# A nanobody against a bacterial response regulator

A phenylalanine on one helix of the target offered a binder an aromatic ring to gather around, with a methionine and an asparagine a turn further along. The target was a response regulator from Pseudobdellovibrionaceae, possibly just one domain of it, and the binder was a nanobody. Every structure and binding effect we discuss here was predicted by a model, and none should be taken as an experimental finding.

The target sequence: MNAAVENVTILPISRFNSPNLNTIKSAFKSYKKSKRILMIEDDPDMSSLISRSLKQKYSCTIDIAQDPFEAMNFMTEKFYDLIILDWQLPALNGAETLVQAEKGLRLEPALPIQWDRQRVPVVIFSSSKKNECTPRKTKHFNYVGFVSKAQPLGSILESFGSYMEDETTYRFGTA

The starting nanobody: DVQLVESGGGLVQPGGSLRLSCAASESISGFLFMAWYRQGPGEQRELVAVIFSDGSISYADSVKGRFTISRDNAKNMVYLLMSNLRPEDTAVYYCNRFGPGPWGQGTQVTVSS

Predicted structure:
Amino acid sequence: MNAAVENVTILPISRFNSPNLNTIKSAFKSYKKSKRILMIEDDPDMSSLISRSLKQKYSCTIDIAQDPFEAMNFMTEKFYDLIILDWQLPALNGAETLVQAEKGLRLEPALPIQWDRQRVPVVIFSSSKKNECTPRKTKHFNYVGFVSKAQPLGSILESFGSYMEDETTYRFGTA
Amino acid sequence: DVQLVESGGGLVQPGGSLRLSCAASESISGFLFMAWYRQGPGEQRELVAVIFSDGSISYADSVKGRFTISRDNAKNMVYLLMSNLRPEDTAVYYCNRFGPGPWGQGTQVTVSS
């Protein structure tokens, strides 16, 4: 019955006792935890479709905020591994949303500890052109990419793949 | 937790006015924002208006020019002055603020002839 133990997404002690660097890197990828994602999207049909599809394809949980203020309140309660940010939102565009969220995070006295230690990667997900979606630099948010809504669902899901798997295996670069 | 209590709703004819009030159990001067939302029958809750701690204000397009959000920090009150009301403004109106906490019960506004 060894296959289940070896096929589990890991038997880390046995692999971490190995001096082989490739074995260590493989075990580290195998123990990657599920991503906690905040999707900021005012269209409920779009958010439902993308959320369901991402959960089917990747190991993640997704909170959906329909406006920037709901999103800011989620951020006071949780730390996220990724933010998917629509550029066109009610009251604030995506850039303004990040500026106001930064102000709120600086004012909130009891945040999850990760906000002191890490920036949250932000991917813009929009029908707008990429060059019209320029977020401002902030302390807590790191703009890492752009995914166009003007493409087939399969292409959208593949575009998110690079943010789900590779760039979250280490925090703050030794690279 | 901060408690928010909405009041001031009622039945009004099209073109009429109402002022909604939101009473907070704690000081509101430190909140990044206070907001009004509304939820019509069978609809999702939607943002109506926001007032930020620095005094800046934003409105939903559907209410610009007709609604005015304001606050009185000394009284811990946020207001929504609604003018030129239309039947599509019929909804339960909710107050919200920056930070965790449940929604209040809201206050019903009904615009009909």
């Amino acid at each position: 019955m060894n296959a289940a133990v070896e096929n589990v997404t890991i038997l880390p002690i046995s692999r971490f006792n190995s001096p082989n660097l490739n074995t260590i890197k493989s075990a580290f990828k195998s123990y990657k935890k599920s991503k906690r994602i905040l999707m900021i999207e005012d269209d409920p049909d779009m958010s439902s479709l993308i959320s369901r599809s991402l959960k089917q394809k990747y190991s993640c949980t997704i909170d959906i905020a329909q406006d920037p203020f709901e999103a800011m309140n989620f951020m006071t309660e949780k730390f996220y591994d990724l933010i998917i940010l629509d550029w066109q939102l009610p009251a604030l565009n995506g850039a303004e949303t990040l500026v106001q969220a930064e102000k709120g995070l600086r004012l909130e006295p009891a945040l999850p500890i990760q906000w002191d230690r890490q920036r949250v990667p932000v991917v813009i997900f929009s029908s707008s052109k990429k060059n019209e979606c320029t977020p401002r630099k902030t302390k807590h948010f790191n703009y890492v990419g752009f995914v166009s809504k003007a493409q087939p669902l399969g292409s959208i899901l593949e575009s998110f793949g690079s943010y789900m798997e590779d760039e979250t295996t280490y925090r703050f670069g030794t690279a | 937790d901060v408690q928010l209590v909405e009041s001031g709703g009622g039945l009004v004819q099209p073109g009429g006015s109402l002022r909604l009030s939101c009473a907070a159990s704690e000081s509101i001067s430190g909140f990044l924002f206070m907001a009004w939302y509304r939820q019509g029958p069978g609809e999702q809750r939607e943002l109506v208006a926001v007032i930020f701690s620095d005094g800046s204000i934003s409105y939903a397009d559907s209410v610009k020019g007709r609604f005015t959000i304001s606050r009185d920090n000394a009284k811990n009150m946020v207001y929504l002055l609604m003018s030129n009301l239309r039947p599509e403004d019929t909804a339960v109106y909710y107050c919200n603020r920056f930070g965790p906490g449940p929604w209040g019960q809201g206050t019903q506004v009904t615009v009909s002839s």

We number each chain sequentially, without an antibody numbering scheme. That phenylalanine was the target's F69, and at the start the binder's F33, L47, V50 and F52 surrounded it. Binder framework residues Y37 and Q44 hydrogen-bonded to target D67 and Q66. In CDR3, the backbones of R97 and G99 hydrogen-bonded to target N73, while F98 lay against target M72, T76 and G104.

## L32Y

When we introduced L32Y, what we saw was tighter predicted binding. In CDR1, the leucine had only grazed target M72, Q100, K103 and G104. Tyrosine hydrogen-bonded to target Q100, including its backbone, and rested against K103, G104 and L107. Elsewhere, binder F98 reached target E108, while F52 and S58 lost their packing with target L92 and A91.

A ring with a polar tip presumably suited this helix, where it could both cover surface and find a bonding partner. This variant became the running best.

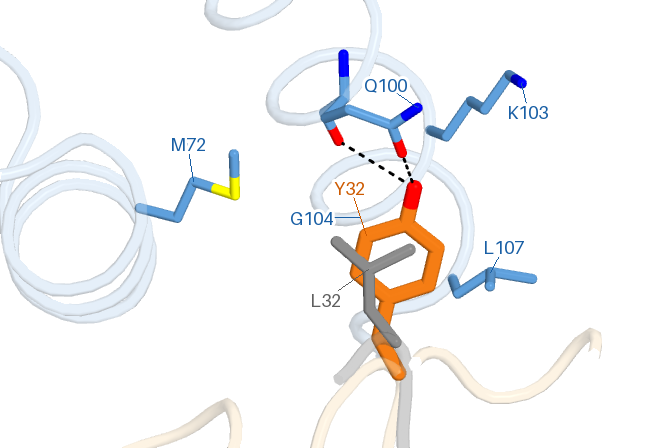
L32Y beside target M72, Q100, K103, G104 and L107, with the old side chain gray, the new one orange and target residues blue. In every panel, a dashed line is a polar contact in that particular model; a bond that most other predictions lack is treated as absent in the text.

## G99F

The binder with G99F was predicted to fall far short of the running best. This CDR3 glycine had hydrogen-bonded to target N73 through its backbone. Phenylalanine leaned on N73 without that bond, and neighboring F98 lost touch with target M72 and E108. The bulky ring may have nudged the loop out of position, so glycine stayed.

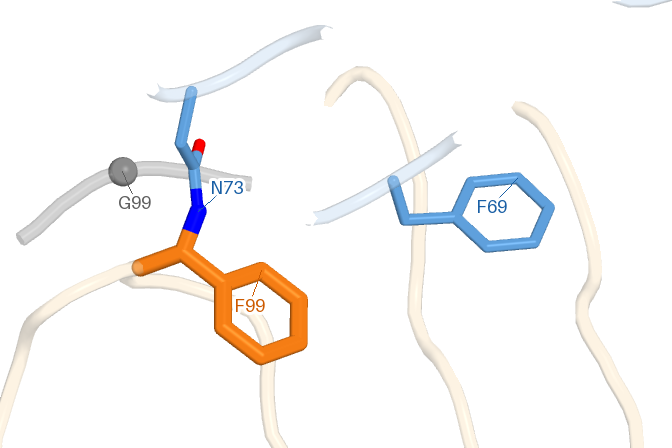
G99F near target F69 and N73, with the old binder laid onto the new pose.

## F33W/S53D

With F33W/S53D, the direction of predicted binding was upward. In CDR1, tryptophan kept the phenylalanine's contacts with target F69 and M72 and extended to N73. At CDR2 position 53, neither serine nor aspartate held a steady contact. Binder Q44 also settled against target Q66.

The broader ring is the likelier explanation, although the replacements came together and we cannot divide the credit. Both entered the running best.

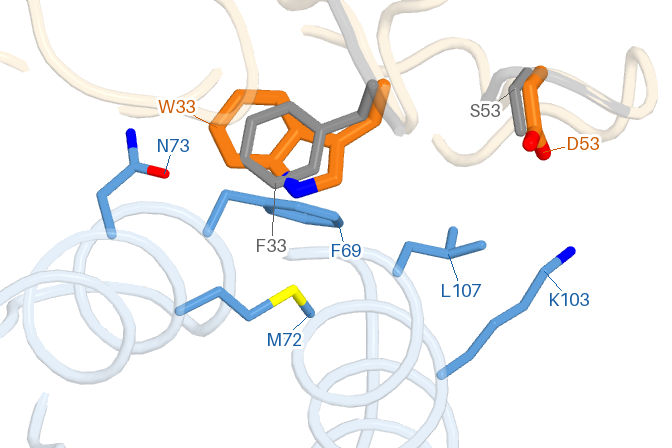
F33W/S53D with target F69, M72, N73, K103 and L107.

## R97N

Upon R97N, the complex was predicted to form far less readily. The CDR3 arginine had bonded to target N73 through its backbone, and with asparagine the model could not place the binder reliably. Asparagine has the same backbone atoms to offer, so the contacts do not explain the loss. We kept arginine.

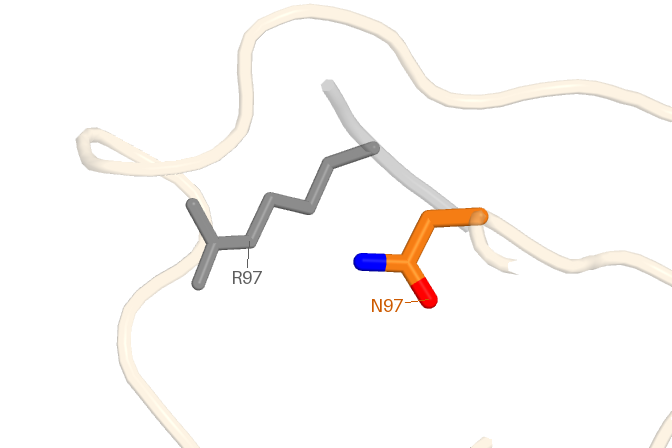
R97N, with no target residue close enough to be drawn.

## G99Q/P100K

For the G99Q/P100K variant, expected binding was on par with the running best's. Glutamine preserved the backbone bond to target N73, and it also touched and hydrogen-bonded to target E108, which binder F98 no longer reached. At binder position 100, proline had brushed target E77, and lysine merely brushed N73.

So position 99 could hold a side chain, at least in this pairing, perhaps because flexible glutamine spared the backbone bond. Neither replacement was carried forward.

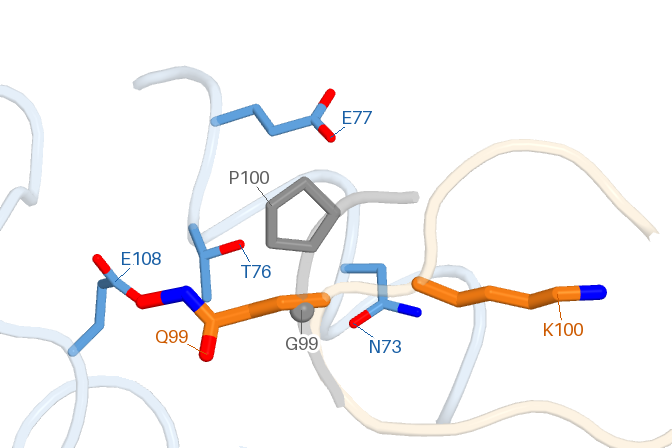
G99Q/P100K with target N73, T76, E77 and E108.

## Y32V/F52Y

The Y32V/F52Y variant roughly kept its predicted affinity. Valine still touched target K103 and G104, but gave up the tyrosine's bonds to Q100 and its contact with L107. In CDR2, Y52 lay against target F69 and Q100 just as phenylalanine had. Binder Q44 lost its packing on target Q66.

Either the bonds from position 32 were dispensable or Y52 compensated, and the contacts do not tell us which. The running best stood.

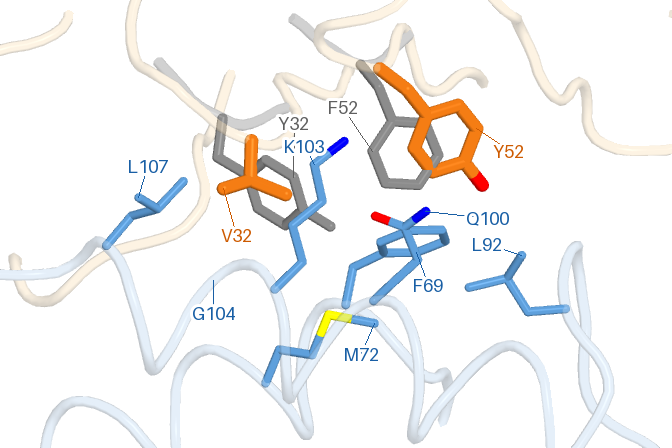
Y32V/F52Y with target F69, M72, L92, Q100, K103, G104 and L107.

## D53E/Y59N

When we introduced D53E/Y59N, predicted binding held about steady. Neither acid at position 53 made a lasting contact. Asparagine at 59 lost the tyrosine's faint touch on target A91, while binder S58 regained a hydrogen bond to the A91 backbone. These CDR2 positions seemed peripheral, and we kept neither replacement.

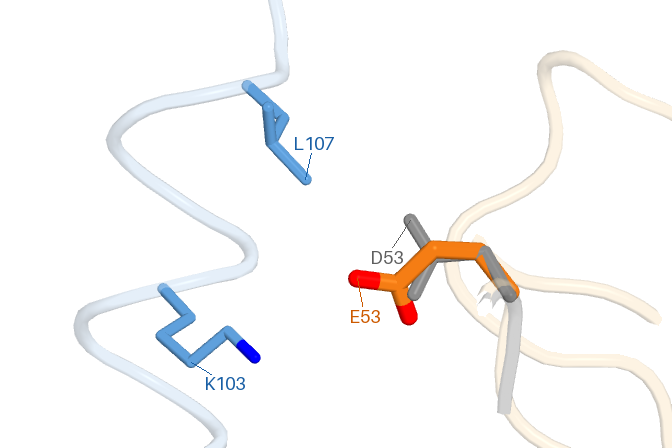
D53E near target K103 and L107.

## F52S/D53N

The binder with F52S/D53N badly underperformed the running best in the prediction. No dependable arrangement of the complex emerged. F52 had spanned target F69 and Q100, whereas D53 had no steady partner. That made the exchange of a ring for a small polar serine the likelier cause, though not an isolated one. Both were dropped.

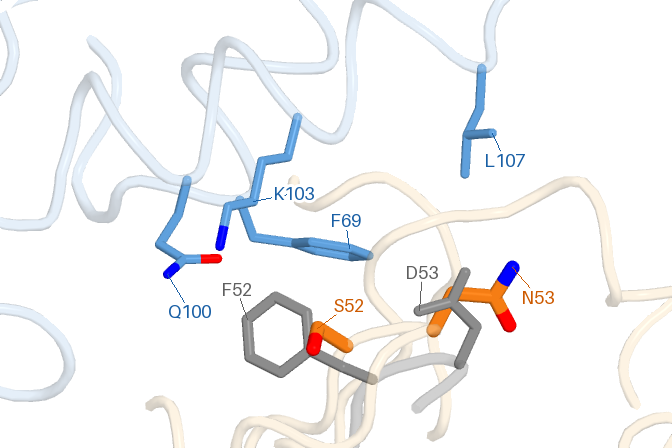
F52S/D53N with target F69, Q100, K103 and L107.

## F52V/Y59K

With F52V/Y59K, predicted binding went sharply downward. Again the binder's position was uncertain. Y59 had scarcely met target A91, and had already been replaced without evident cost, so suspicion fell on position 52. Valine is hydrophobic but probably too short to span target F69 and Q100, though the lysine may have contributed. The running best was unchanged.

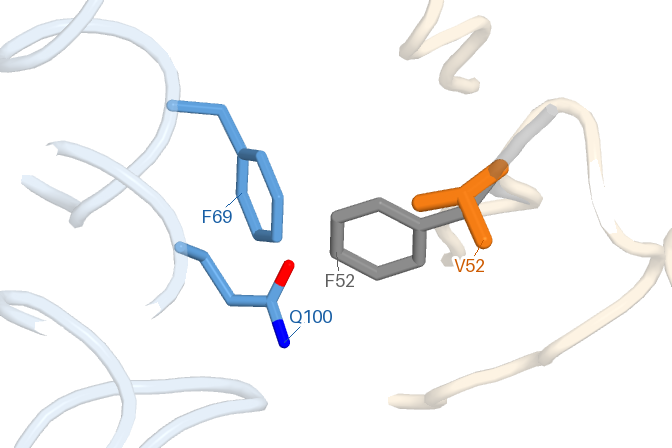
F52V near target F69 and Q100, with the variant laid onto the earlier design's pose.

## Y32D/V50L

Upon Y32D/V50L, the modelled complex formed much less readily. The model found no convincing way to seat the binder. Aspartate put a short, charged group where tyrosine had covered target K103, G104 and L107, and burying a charge is costly. Leucine, in CDR2, added bulk where valine already met target F69. Either could have been responsible, and neither was kept.

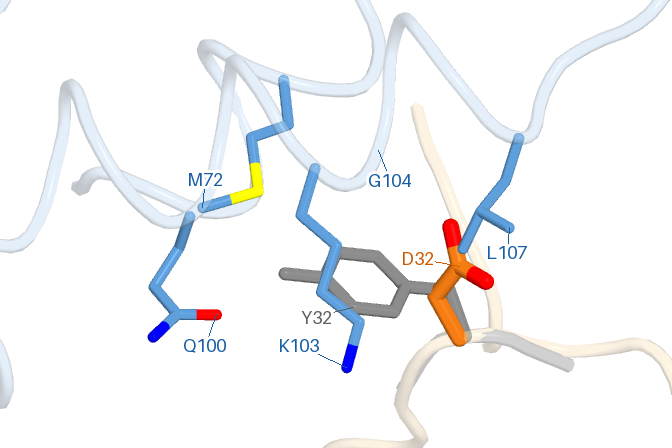
Y32D near target M72, Q100, K103, G104 and L107, with the variant laid onto the earlier design's pose.

## S56T/S58K

For the S56T/S58K variant, expected binding was stronger than the running best's. CDR2 position 56 made no steady contact with either side chain. At 58, serine had touched target A91, and lysine lay against L92 instead.

Lysine's long hydrocarbon stem may have suited that leucine. Target E96 was nearby, but no salt bridge appeared, and we cannot rule out a contribution from threonine. The pair joined the running best.

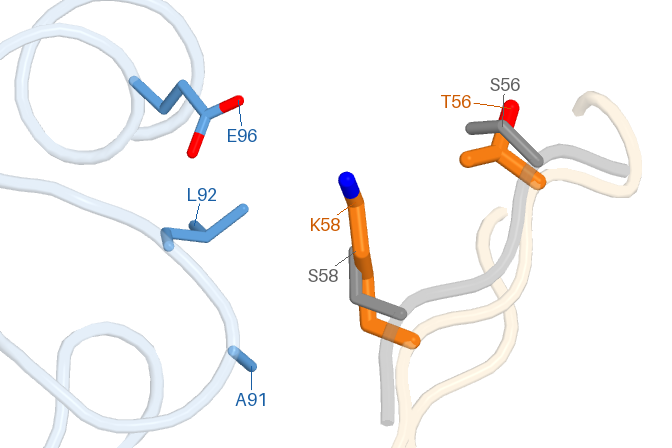
S56T/S58K with target A91, L92 and E96.

## F52Q

The F52Q variant lost much of its predicted affinity. The model could not settle on a placement, and this time position 52 had changed alone. Glutamine has length, but lacks the flat face that had rested on target F69 and Q100. Taken with the serine, valine and tyrosine variants, this suggested a need for an aromatic ring. Phenylalanine stayed.

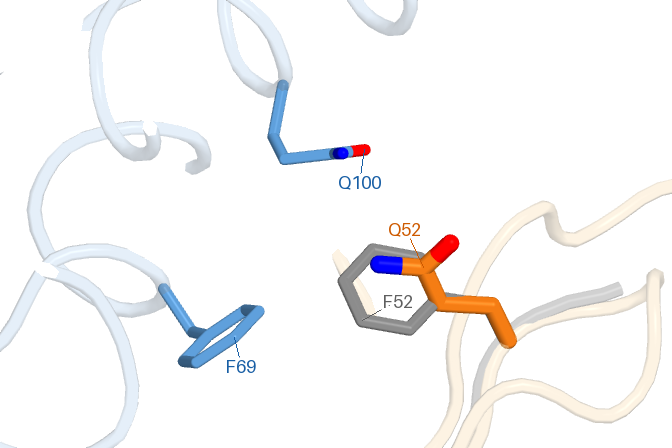
F52Q near target F69 and Q100, with the variant laid onto the earlier design's pose.

## K58P/R97S

When we introduced K58P/R97S, we saw little change in predicted binding. Proline touched target A91 in place of L92, and serine preserved the arginine's backbone bond to target N73. Binder D53 gained a salt bridge to target K103, while F98 lost target E108.

Arginine was therefore not essential at 97, at least alongside P58. Why serine was tolerated and asparagine was not remained unexplained. We carried neither replacement forward.

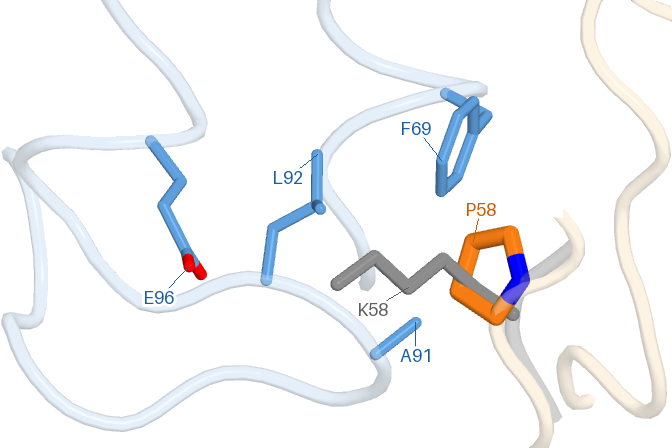
K58P with target F69, A91, L92 and E96.

## V50F/G101Y

The binder with V50F/G101Y was predicted to trail the running best by a wide margin. Phenylalanine kept valine's contact with target F69 and added A91. In CDR3, tyrosine lost the glycine's light touch on target E77. Binder K58 gained a salt bridge to target E96, but W33 lost target M72 and Q44 lost its packing on target Q66.

Crowding around F69 was plausible, although the tyrosine could also have mattered. Both were set aside.

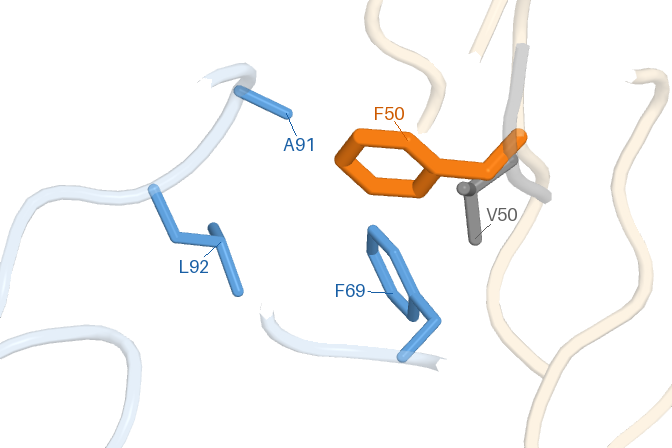
V50F with target F69, A91 and L92.

## V50A/G101K

With V50A/G101K, predicted binding moved in no clear direction. Alanine still touched target F69, and lysine made no steady contact where glycine had grazed E77. Once more, binder K58 bridged to target E96 and W33 lost M72, so those shifts alone could hardly explain the previous variant's drop. Position 50 seemed to tolerate shrinking better than growing, though it never changed alone. The running best stood.

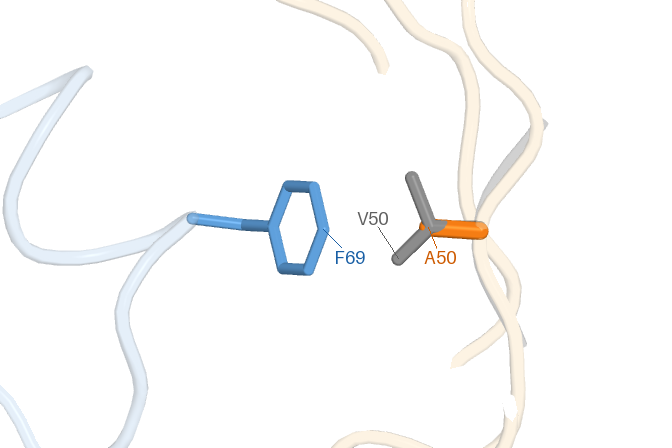
V50A beside target F69.

## The final design

The best design overall carried L32Y/F33W/S53D/S56T/S58K. It was predicted to bind far better than the start, with a confidently modelled interface.

Its sequence: DVQLVESGGGLVQPGGSLRLSCAASESISGFYWMAWYRQGPGEQRELVAVIFDDGTIKYADSVKGRFTISRDNAKNMVYLLMSNLRPEDTAVYYCNRFGPGPWGQGTQVTVSS

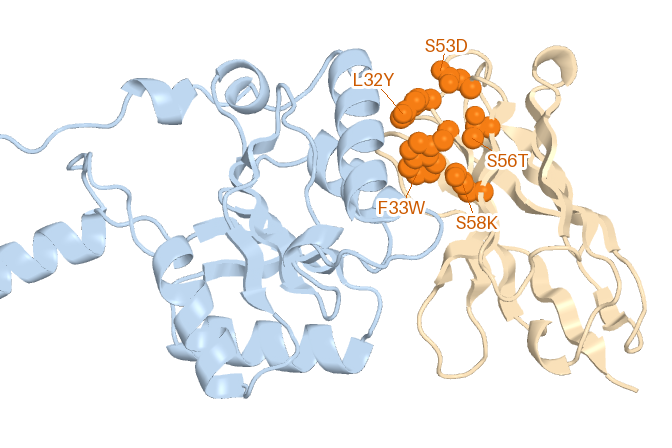
The whole final complex, with the target pale blue, the binder pale orange and the side chains that differ from the start as orange spheres.

## What this target wants

The predictions favored a hydrophobic cradle around target F69: an aromatic ring at binder position 52, tryptophan at 33 and a small side chain at 50, beside L47. They favored tyrosine at 32 against the helix bearing target Q100, although valine was tolerated alongside Y52. Lysine at 58, introduced with T56, reached target L92, while positions 53 and 59 seemed more forgiving.

In CDR3, the favored designs kept backbone bonds from 97 and 99 to target N73, with F98 against the target's helices. Binder Y37 and Q44 bonded to target D67 and Q66, though neither they nor F98 were ever replaced.

The predictions argued against removing the ring at 52, and against asparagine at 97 or phenylalanine at 99. More tentatively, because these came only in pairs, they disfavored aspartate at 32, extra bulk at 50 and tyrosine at 101.